# Swapping side chains on a minibinder for a KANL3/Tex30 hydrolase-like protein

The target is a KANL3/Tex30 alpha/beta hydrolase-like domain-containing protein from Actinomycetota.

Target sequence: MSVALVEQPWRVAGKRLAPAPKTLDVGWRGLWPALAKPGLPVIAGGRSAGARVACRTATELGAVAVLALSFPLHPPGRPEKSRADELLGAGVPTLVVQGGNDPFGKPEEFPEGPYGLVEVPYGDHGFAVPKRAPLGQEEALTVLTDGVVEWIASLG

Starting minibinder: RRLYVRATLYQDEDEPNEVAVVVSSEAPSPDDPEFGEQTVIKIPAASVAGKSDADVKRFLKALLRRRGFGFDDDDEDDAISPAAWRDLAR

Structure prediction before any mutation:
Amino acid sequence: MSVALVEQPWRVAGKRLAPAPKTLDVGWRGLWPALAKPGLPVIAGGRSAGARVACRTATELGAVAVLALSFPLHPPGRPEKSRADELLGAGVPTLVVQGGNDPFGKPEEFPEGPYGLVEVPYGDHGFAVPKRAPLGQEEALTVLTDGVVEWIASLG
Amino acid sequence: RRLYVRATLYQDEDEPNEVAVVVSSEAPSPDDPEFGEQTVIKIPAASVAGKSDADVKRFLKALLRRRGFGFDDDDEDDAISPAAWRDLAR
Repeated sequence: MSVALVEQPWRVAGKRLAPAPKTLDVGWRGLWPALAKPGLPVIAGGRSAGARVACRTATELGAVAVLALSFPLHPPGRPEKSRADELLGAGVPTLVVQGGNDPFGKPEEFPEGPYGLVEVPYGDHGFAVPKRAPLGQEEALTVLTDGVVEWIASLG
Repeated sequence: RRLYVRATLYQDEDEPNEVAVVVSSEAPSPDDPEFGEQTVIKIPAASVAGKSDADVKRFLKALLRRRGFGFDDDDEDDAISPAAWRDLAR
């Protein structure tokens, strides 16, 4: 089983601001044929904007599952501007790994749906944990990795 | 009374003209009910566009102090993460 992670084009070009979401999808669609060669099952993964791209394109491109790290459910401070429909509509087995203090959406804000959710306690949008939290940074990252490994094994 | 905070900048890809300053409370201990509380301050993206990390950090320190936030003296330079807005979801 292989994992393909969405690369954000503005990082490659050295730009600091993301292009529009439609432009990200075009870039990802162009790269997929090279990534999905030789018939091995592929998990489409991504973090943040990349997680949205993975959810929007997984079925169309033939990914067997989606791994969504820090899915940006809504803009910070704008919970009414939800993009939960992109997650709910991924159309393949999906795991969300979400920090408990993620300003783009805390785990409790996520609707019920056909996806798994792993909470990284106290984690922010990058899974960073506050210095004074009762859970350390290494322990928080272990929650993430154990959850992903267990989920991949379940796909089996 | 004094809130020790950590601030991180984010830009949402659907709100390109704004930057969110997310201010997270590190109240005196994790037993404090305010620990981990977040305040979101939206500012124009132009307020930070083209600035160095140091200039963004200086701008944010001034902004947050005007809003009544304080920083732990030992962690002041590490309390604001201006580089994160370049690398996180937008």

All structures and binding effects here come from computation, not from measurement.

## Round 1: Q to A at position 11, D to A at 87, L to A at 88, A to Q at 89

The starting design is our first template. Its loop residue Q11 grazes the target's F104. On its second helix, D87 brushes the target's R11, L88 rests against H125, and A89 hydrogen-bonds with S48 through the backbone.

Of the template and this variant, neither is predicted to be the better binder, so the template stays. A11 still grazes F104, but the helix contacts vanish and the binder shifts, suggesting that those contacts are dispensable.

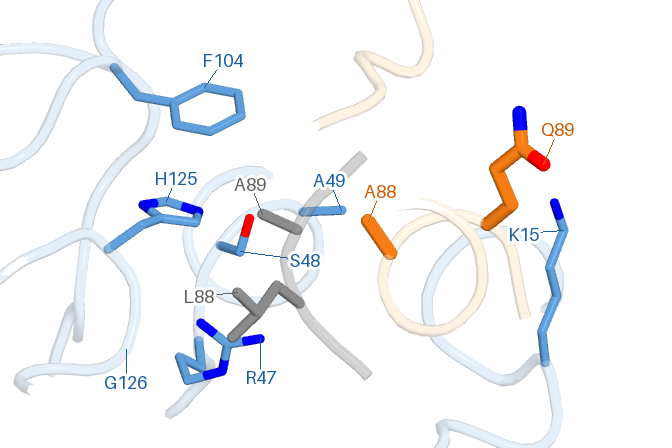
L to A at 88 and A to Q at 89 near the target's S48 and H125, with old side chains gray, new ones orange and target residues blue. The close-ups each come from a single predicted structure, whose polar contacts are dashed; the discussion ignores those that don't recur across predictions.

## Round 2: Y to F at position 4, E to A at 15, D to N at 72, R to M at 86

The binder's E15, in a loop, lies against the target's P75 and R78 and forms salt bridges with R78 and K81. D72 pairs with the target's R132, which Y4 skims. R86 has no regular partner.

These swaps make predicted binding weaker. F4 and A15 lose touch, N72 only skims R132, M86 brushes the target's R16, and the binder shifts. Removing acids that face basic residues is the likely cost.

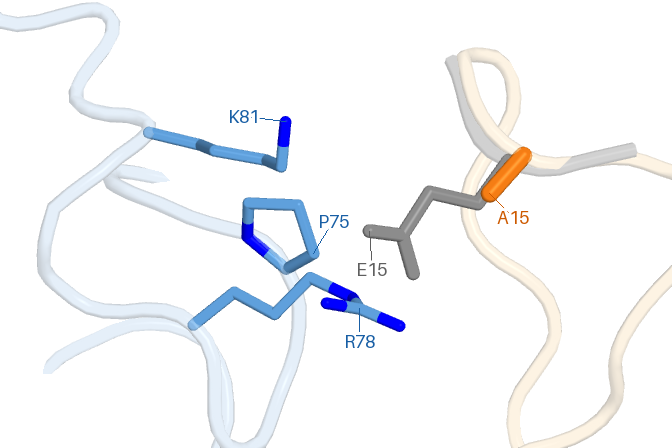
E to A at 15, with the target's P75, R78 and K81.

## Round 3: Y to S at position 4, D to Q at 12, E to D at 13, A to P at 89

The binder's loop residue D12 sits against the target's P75 and F104 and pairs with R83. Next door, E13 lies along the target's P21, A49 and R52, pairing with R52. Y4 skims the target's R132, and A89 bonds with S48.

Set against the template, the variant's predicted binding is judged far worse. Q12 keeps only P75, the shorter D13 keeps only its salt bridge, and S4 and P89 touch nothing consistently. This loop may need both charge and reach.

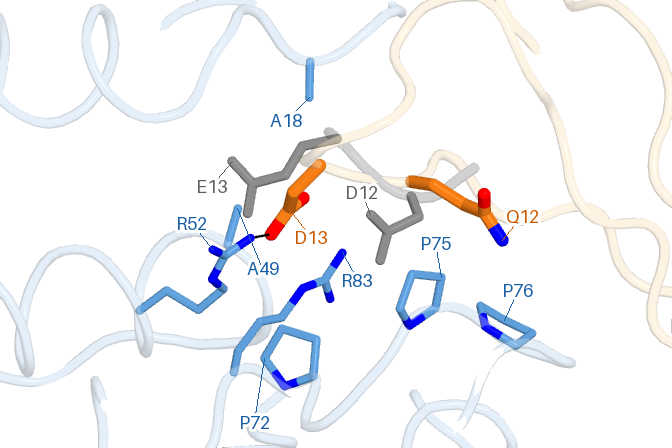
E to D at 13 and D to Q at 12, near the target's R52, P75 and R83.

## Round 4: S to V at position 24, A to P at 27, K to H at 42, L to R at 88

On the binder's third strand, K42 hydrogen-bonds to the backbone of the target's P76 but puts a positive charge beside R78. S24 has no lasting contact, A27 grazes the target's R132, and L88 rests against H125.

With these swaps, the complex is expected to form more readily, and the variant becomes the template. H42 keeps the hydrogen bond and settles against the target's G77 and R78, plausibly because a mostly neutral ring avoids lysine's repulsion. V24 brushes the target's N101, P27 still grazes R132, and R88 makes a backbone hydrogen bond with R47 despite their like charges.

Elsewhere, the binder's G36 and Q38 gain hydrogen bonds to the target's N101, while E15 lets go of R78. No single swap can claim the gain.

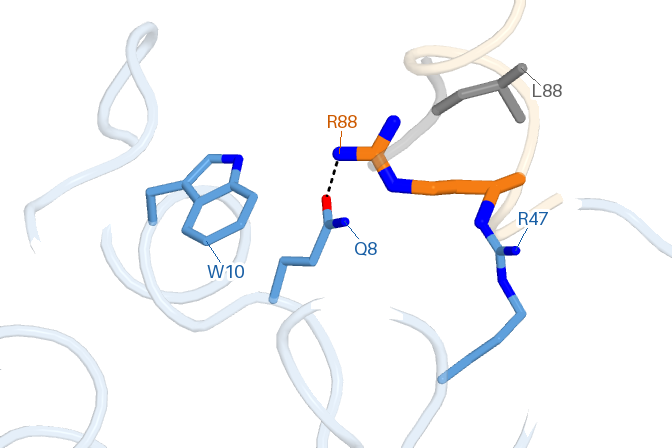
L to R at 88, with the old binder laid onto the new pose, near the target's Q8, W10 and R47.

## Round 5: E to M at position 13, E to A at 18, P to A at 27, R to Q at 88

The binder's E13 and its second-strand E18 pair with the target's R52 and R78, respectively. P27 grazes the target's R132, and R88 bonds with R47.

The swaps undermine the modelled interaction. M13 finds a nonpolar patch at the target's A18, A20, P21 and L24, and Q88 also meets that alanine at 18. Position 27 is much as before, but the binder's new A18 loses contact. The added packing apparently cannot repay the lost salt bridges, even though E15 regains the target's R78.

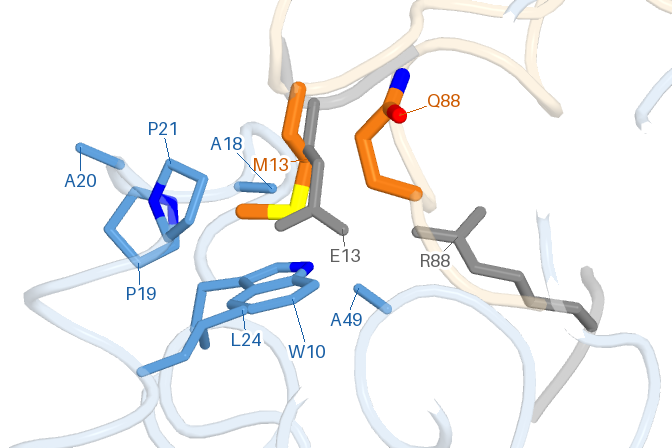
E to M at 13 and R to Q at 88, near the target's A18, P21 and L24.

## Round 6: P to R at position 30, G to S at 36

The binder's loop residue P30 leans on the target's P134. G36, on the third strand, makes a backbone hydrogen bond with the target's N101.

Of the two designs, the better predicted binder is the template. R30 only skims the target's R132 through L135, S36 loses its contact, and the binder's E26 and Q38 give up hydrogen bonds. Proline and glycine may be holding this stretch in a shape that fits.

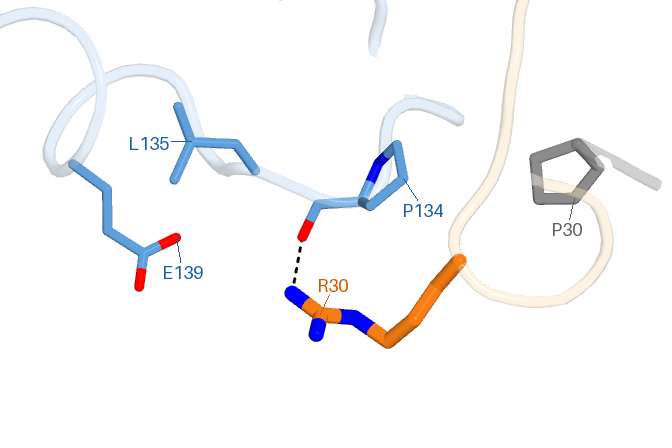
P to R at 30, with the old binder laid onto the new pose, near the target's P134, L135 and E139.

## Round 7: Y to F at position 10, E to D at 18, P to A at 28, H to V at 42

On the binder's first strand, Y10 nestles against the target's P103, F104 and H125. E18 pairs with the target's R78, P28 grazes R132, and H42 holds the P76 to R78 stretch.

The changes make binding weaker in the model. F10, D18 and A28 keep their predecessors' contacts, but V42 cannot hydrogen-bond through its side chain and only brushes P76 and R78. That makes it the leading suspect, though the binder's E26 also loses its bond to R132.

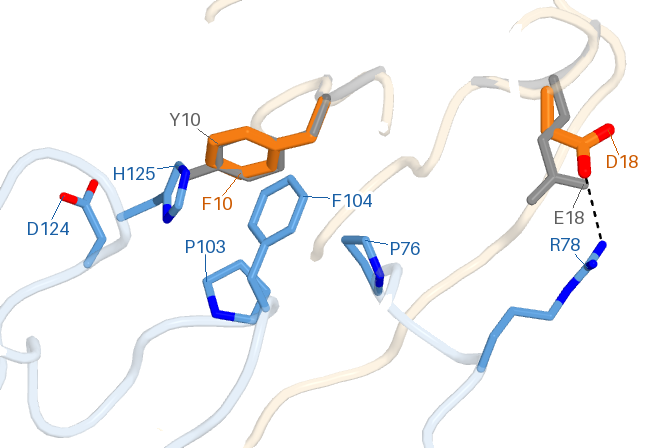
Y to F at 10 and E to D at 18, with the target's R78, P103, F104 and H125.

## Round 8: E to L at position 15, F to E at 35

The binder's E15 now touches the target's P75 and pairs with K81. F35, in a loop, fits among the target's Y122, P130, R132 and A133.

Compared with the template, the variant is predicted to bind worse. L15 touches P75 and K81 without a salt bridge. E35 leaves the ring's site to hydrogen-bond with the target's N101, and the binder's E26 and P30 lose their holds. The phenyl ring probably helps anchor this whole region.

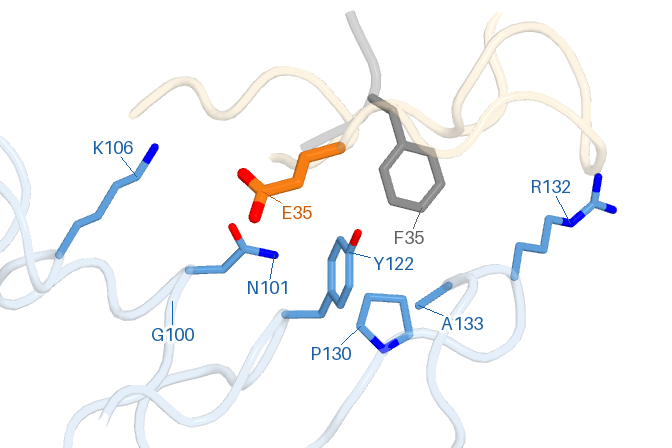
F to E at 35, among the target's N101, Y122, P130 and R132.

## Round 9: E to D at position 26, F to Y at 35, V to I at 40, H to P at 42

The binder's loop residue E26 rests on the target's P130 and has a backbone hydrogen bond with R132, beside F35's site. On the third strand, V40 covers the target's P76 and G77, and H42 bonds to P76.

After these swaps, the complex is predicted to form less readily. D26 trades P130 for a salt bridge with R132. Y35 hydrogen-bonds to the backbone of the target's A133 but leaves Y122 and P130. I40 behaves like valine, while P42 loses contact and probably suits a strand poorly. The new polar links seem not to cover the losses.

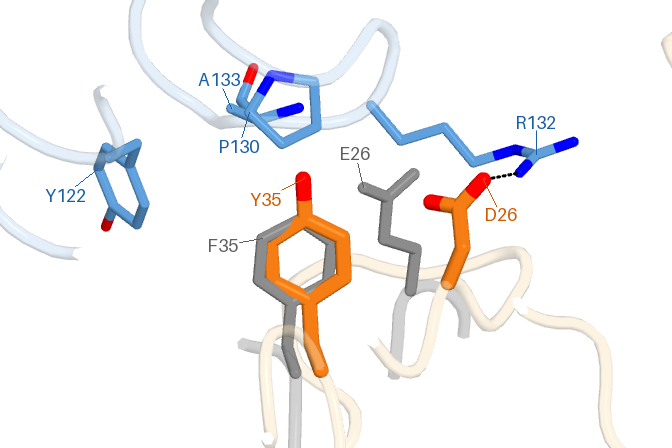
F to Y at 35 and E to D at 26, with the target's Y122, P130, R132 and A133.

## Round 10: D to K at position 12, E to Q at 18, Q to S at 38, R to W at 90

The binder's D12 and E18 pair with the target's R83 and R78. Third-strand Q38 hydrogen-bonds to the target's N101 and lies against P103, while the terminal R90 sits near the target's like-charged R11.

The predicted interaction is severely undermined. The variant cannot be placed reliably, so its contacts are unknown. Putting lysine where an acid faced R83 is one plausible cause.

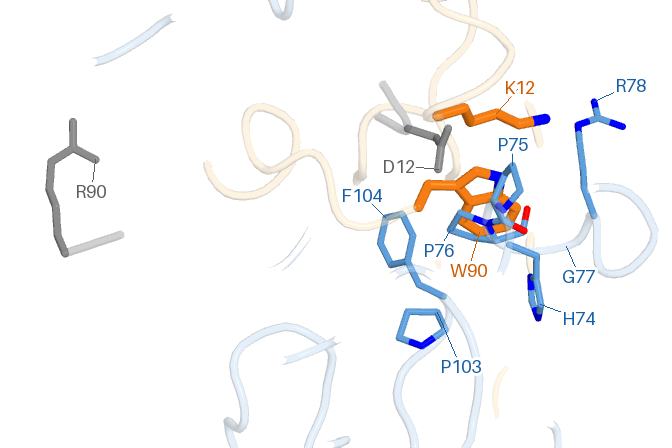
R to W at 90 and D to K at 12, with the variant laid onto the earlier pose, near the target's P75, R78 and F104.

## Round 11: P to L at position 82, R to S at 88

Both positions lie on the binder's second helix. P82 has no regular partner, and R88 makes its backbone hydrogen bond with the target's similarly charged R47.

Of the two designs, the variant is the better predicted binder and becomes the template. L82 stays clear of the target, and S88 only brushes the target's A18, so new contacts do not explain the gain. Less repulsion or a steadier helix might.

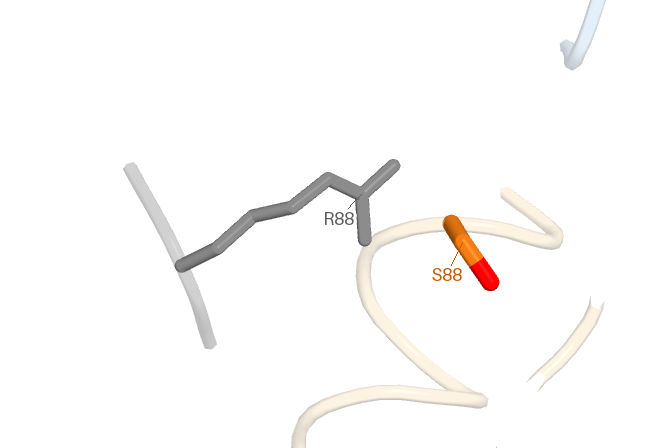
R to S at 88, with the old binder laid onto the new pose and no target residue close enough to draw.

## Round 12: D to N at position 12, E to Y at 18

The binder's D12 touches the target's P75 and F104 and pairs with R83, while E18 pairs with R78.

These swaps weaken predicted binding. N12 keeps only P75, Y18 loses contact, and the binder's E13 and D14 loosen their grip on the target's R52. E15 and H42 pick up links to R78, evidently not enough. Asparagine is nearly aspartate's shape, which points to charge mattering at 12, though the second swap clouds the test.

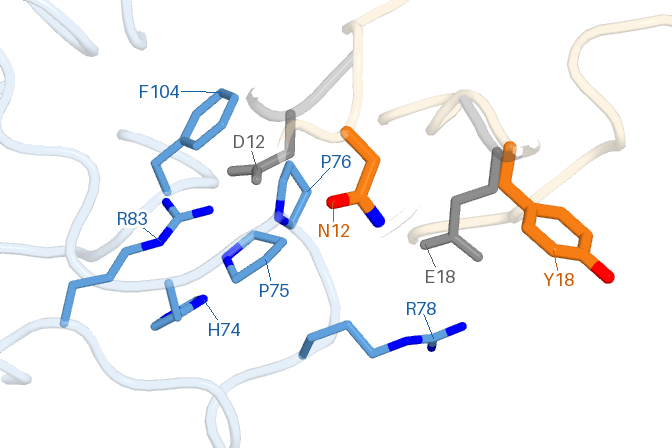
D to N at 12 and E to Y at 18, near the target's P75, R78 and R83.

## Round 13: D to I at position 12, E to M at 26, Q to N at 38, S to G at 88

In the template, D12 pairs with the target's R83, E26 holds P130 and R132, Q38 hydrogen-bonds to N101, and S88 brushes A18.

The variant's modelled binding is judged far worse than the template's. M26 preserves the old contacts, and G88 grazes the target's Q8 and W10. But I12 keeps only P75, the binder's D14 also loses R83, and N38 seems too short to bond with N101. Those losses likely outweigh new backbone bonds from the binder's R90 to the target's S48 and A49.

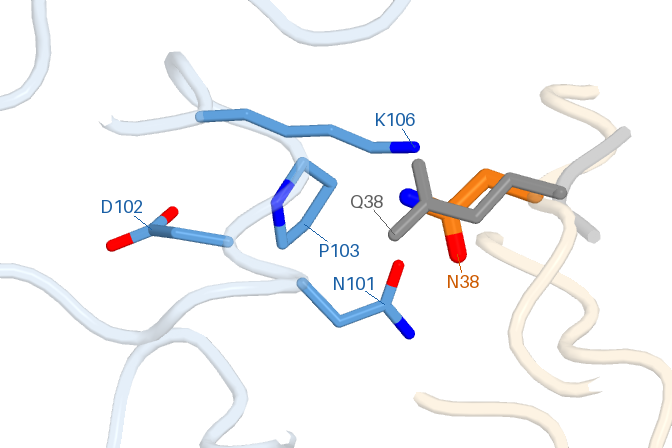
Q to N at 38, with the target's N101, D102, P103 and K106.

## Round 14: E to A at position 13, P to L at 30, F to I at 35, H to N at 42

The binder's E13 pairs with the target's R52, P30 leans on P134, F35 fills the site by Y122, and H42 holds P76 to R78.

With these swaps, the complex is expected to form less readily. A13 merely grazes the target's P19, L30 moves to R132, and I35 loses contact. N42 keeps the P76 hydrogen bond without histidine's packing. Several footholds weaken together, so the blame cannot be divided.

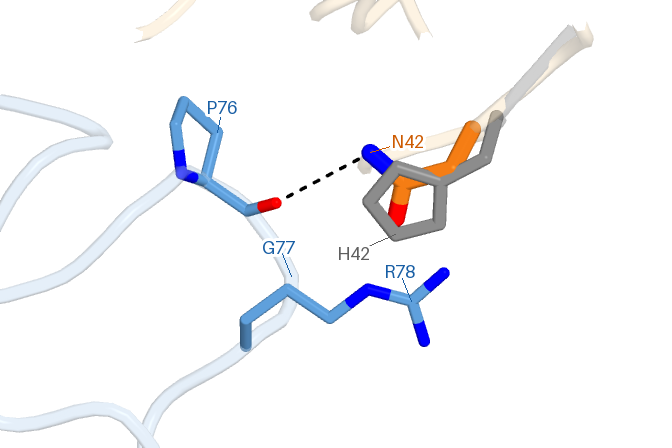
H to N at 42, with the target's P76, G77 and R78.

## Round 15: E to R at position 15, E to L at 18, E to D at 26, R to S at 90

The binder's E15 and E18 pair with the target's K81 and R78. E26 holds the target's P130 and R132, and R90 lies near the like-charged R16.

The swaps badly undermine the computed interaction. R15 touches the target's P75 and R78 but sets positive against positive, and L18 loses contact. D26 gains a salt bridge with R132, and S90 skims the target's W10 and L17. The charge mismatch around R78 probably dominates.

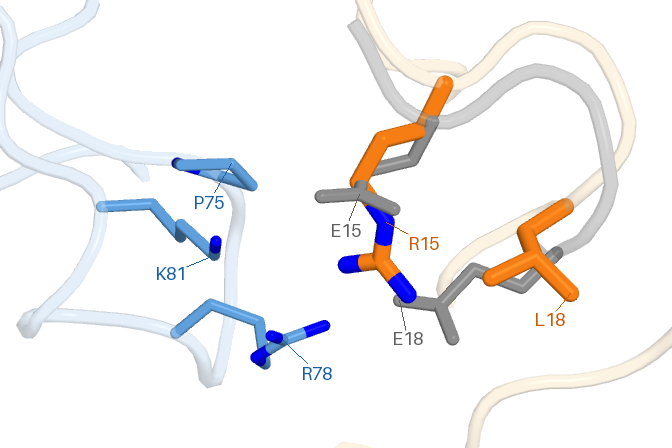
E to R at 15 and E to L at 18, with the target's P75, R78 and K81.

## What this target wants

The best design comes from round 11 and is predicted to bind better than the start, with a confidently modelled interface. It carries S to V at position 24, A to P at 27, K to H at 42, P to L at 82 and L to S at 88.

Final minibinder: RRLYVRATLYQDEDEPNEVAVVVVSEPPSPDDPEFGEQTVIHIPAASVAGKSDADVKRFLKALLRRRGFGFDDDDEDDAISLAAWRDSAR

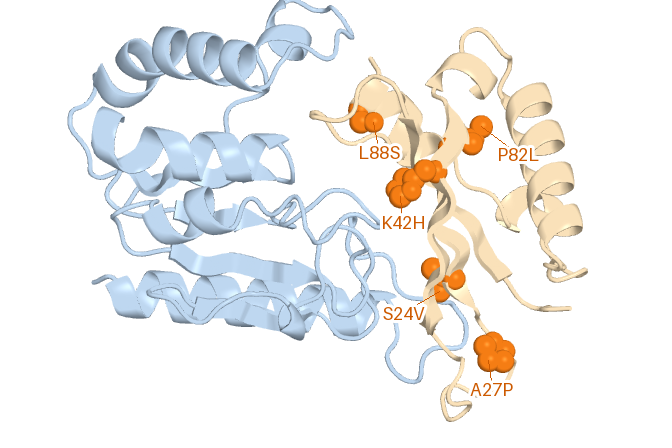
The final complex, with the target pale blue, the binder pale orange and side chains that differ from the start as orange spheres.

The predictions favor acids facing the target's basic residues: D12, E13, D14, E15 and E18 around R52, R78, K81 and R83, plus D72 and D75 opposite R132 and K131. Every variant that replaces the binder's D12 or E18 fares worse, though always alongside other swaps.

They also favor a ring at binder position 10 against the target's P103, F104 and H125, and phenylalanine at 35 by Y122 and P130, supported by E26 and P30. The binder's small A20, V22 and V40 cover the target's P76 and P103. Its G36 and long, polar Q38 bond with N101, and histidine at 42 both bonds and packs along P76 to R78.

The second helix appears to need little contact with the target. The things to avoid, by these predictions, are positive charge near the target's arginines, shorter side chains at 13 and 38, and trading an established salt bridge or ring contact for a new contact nearby.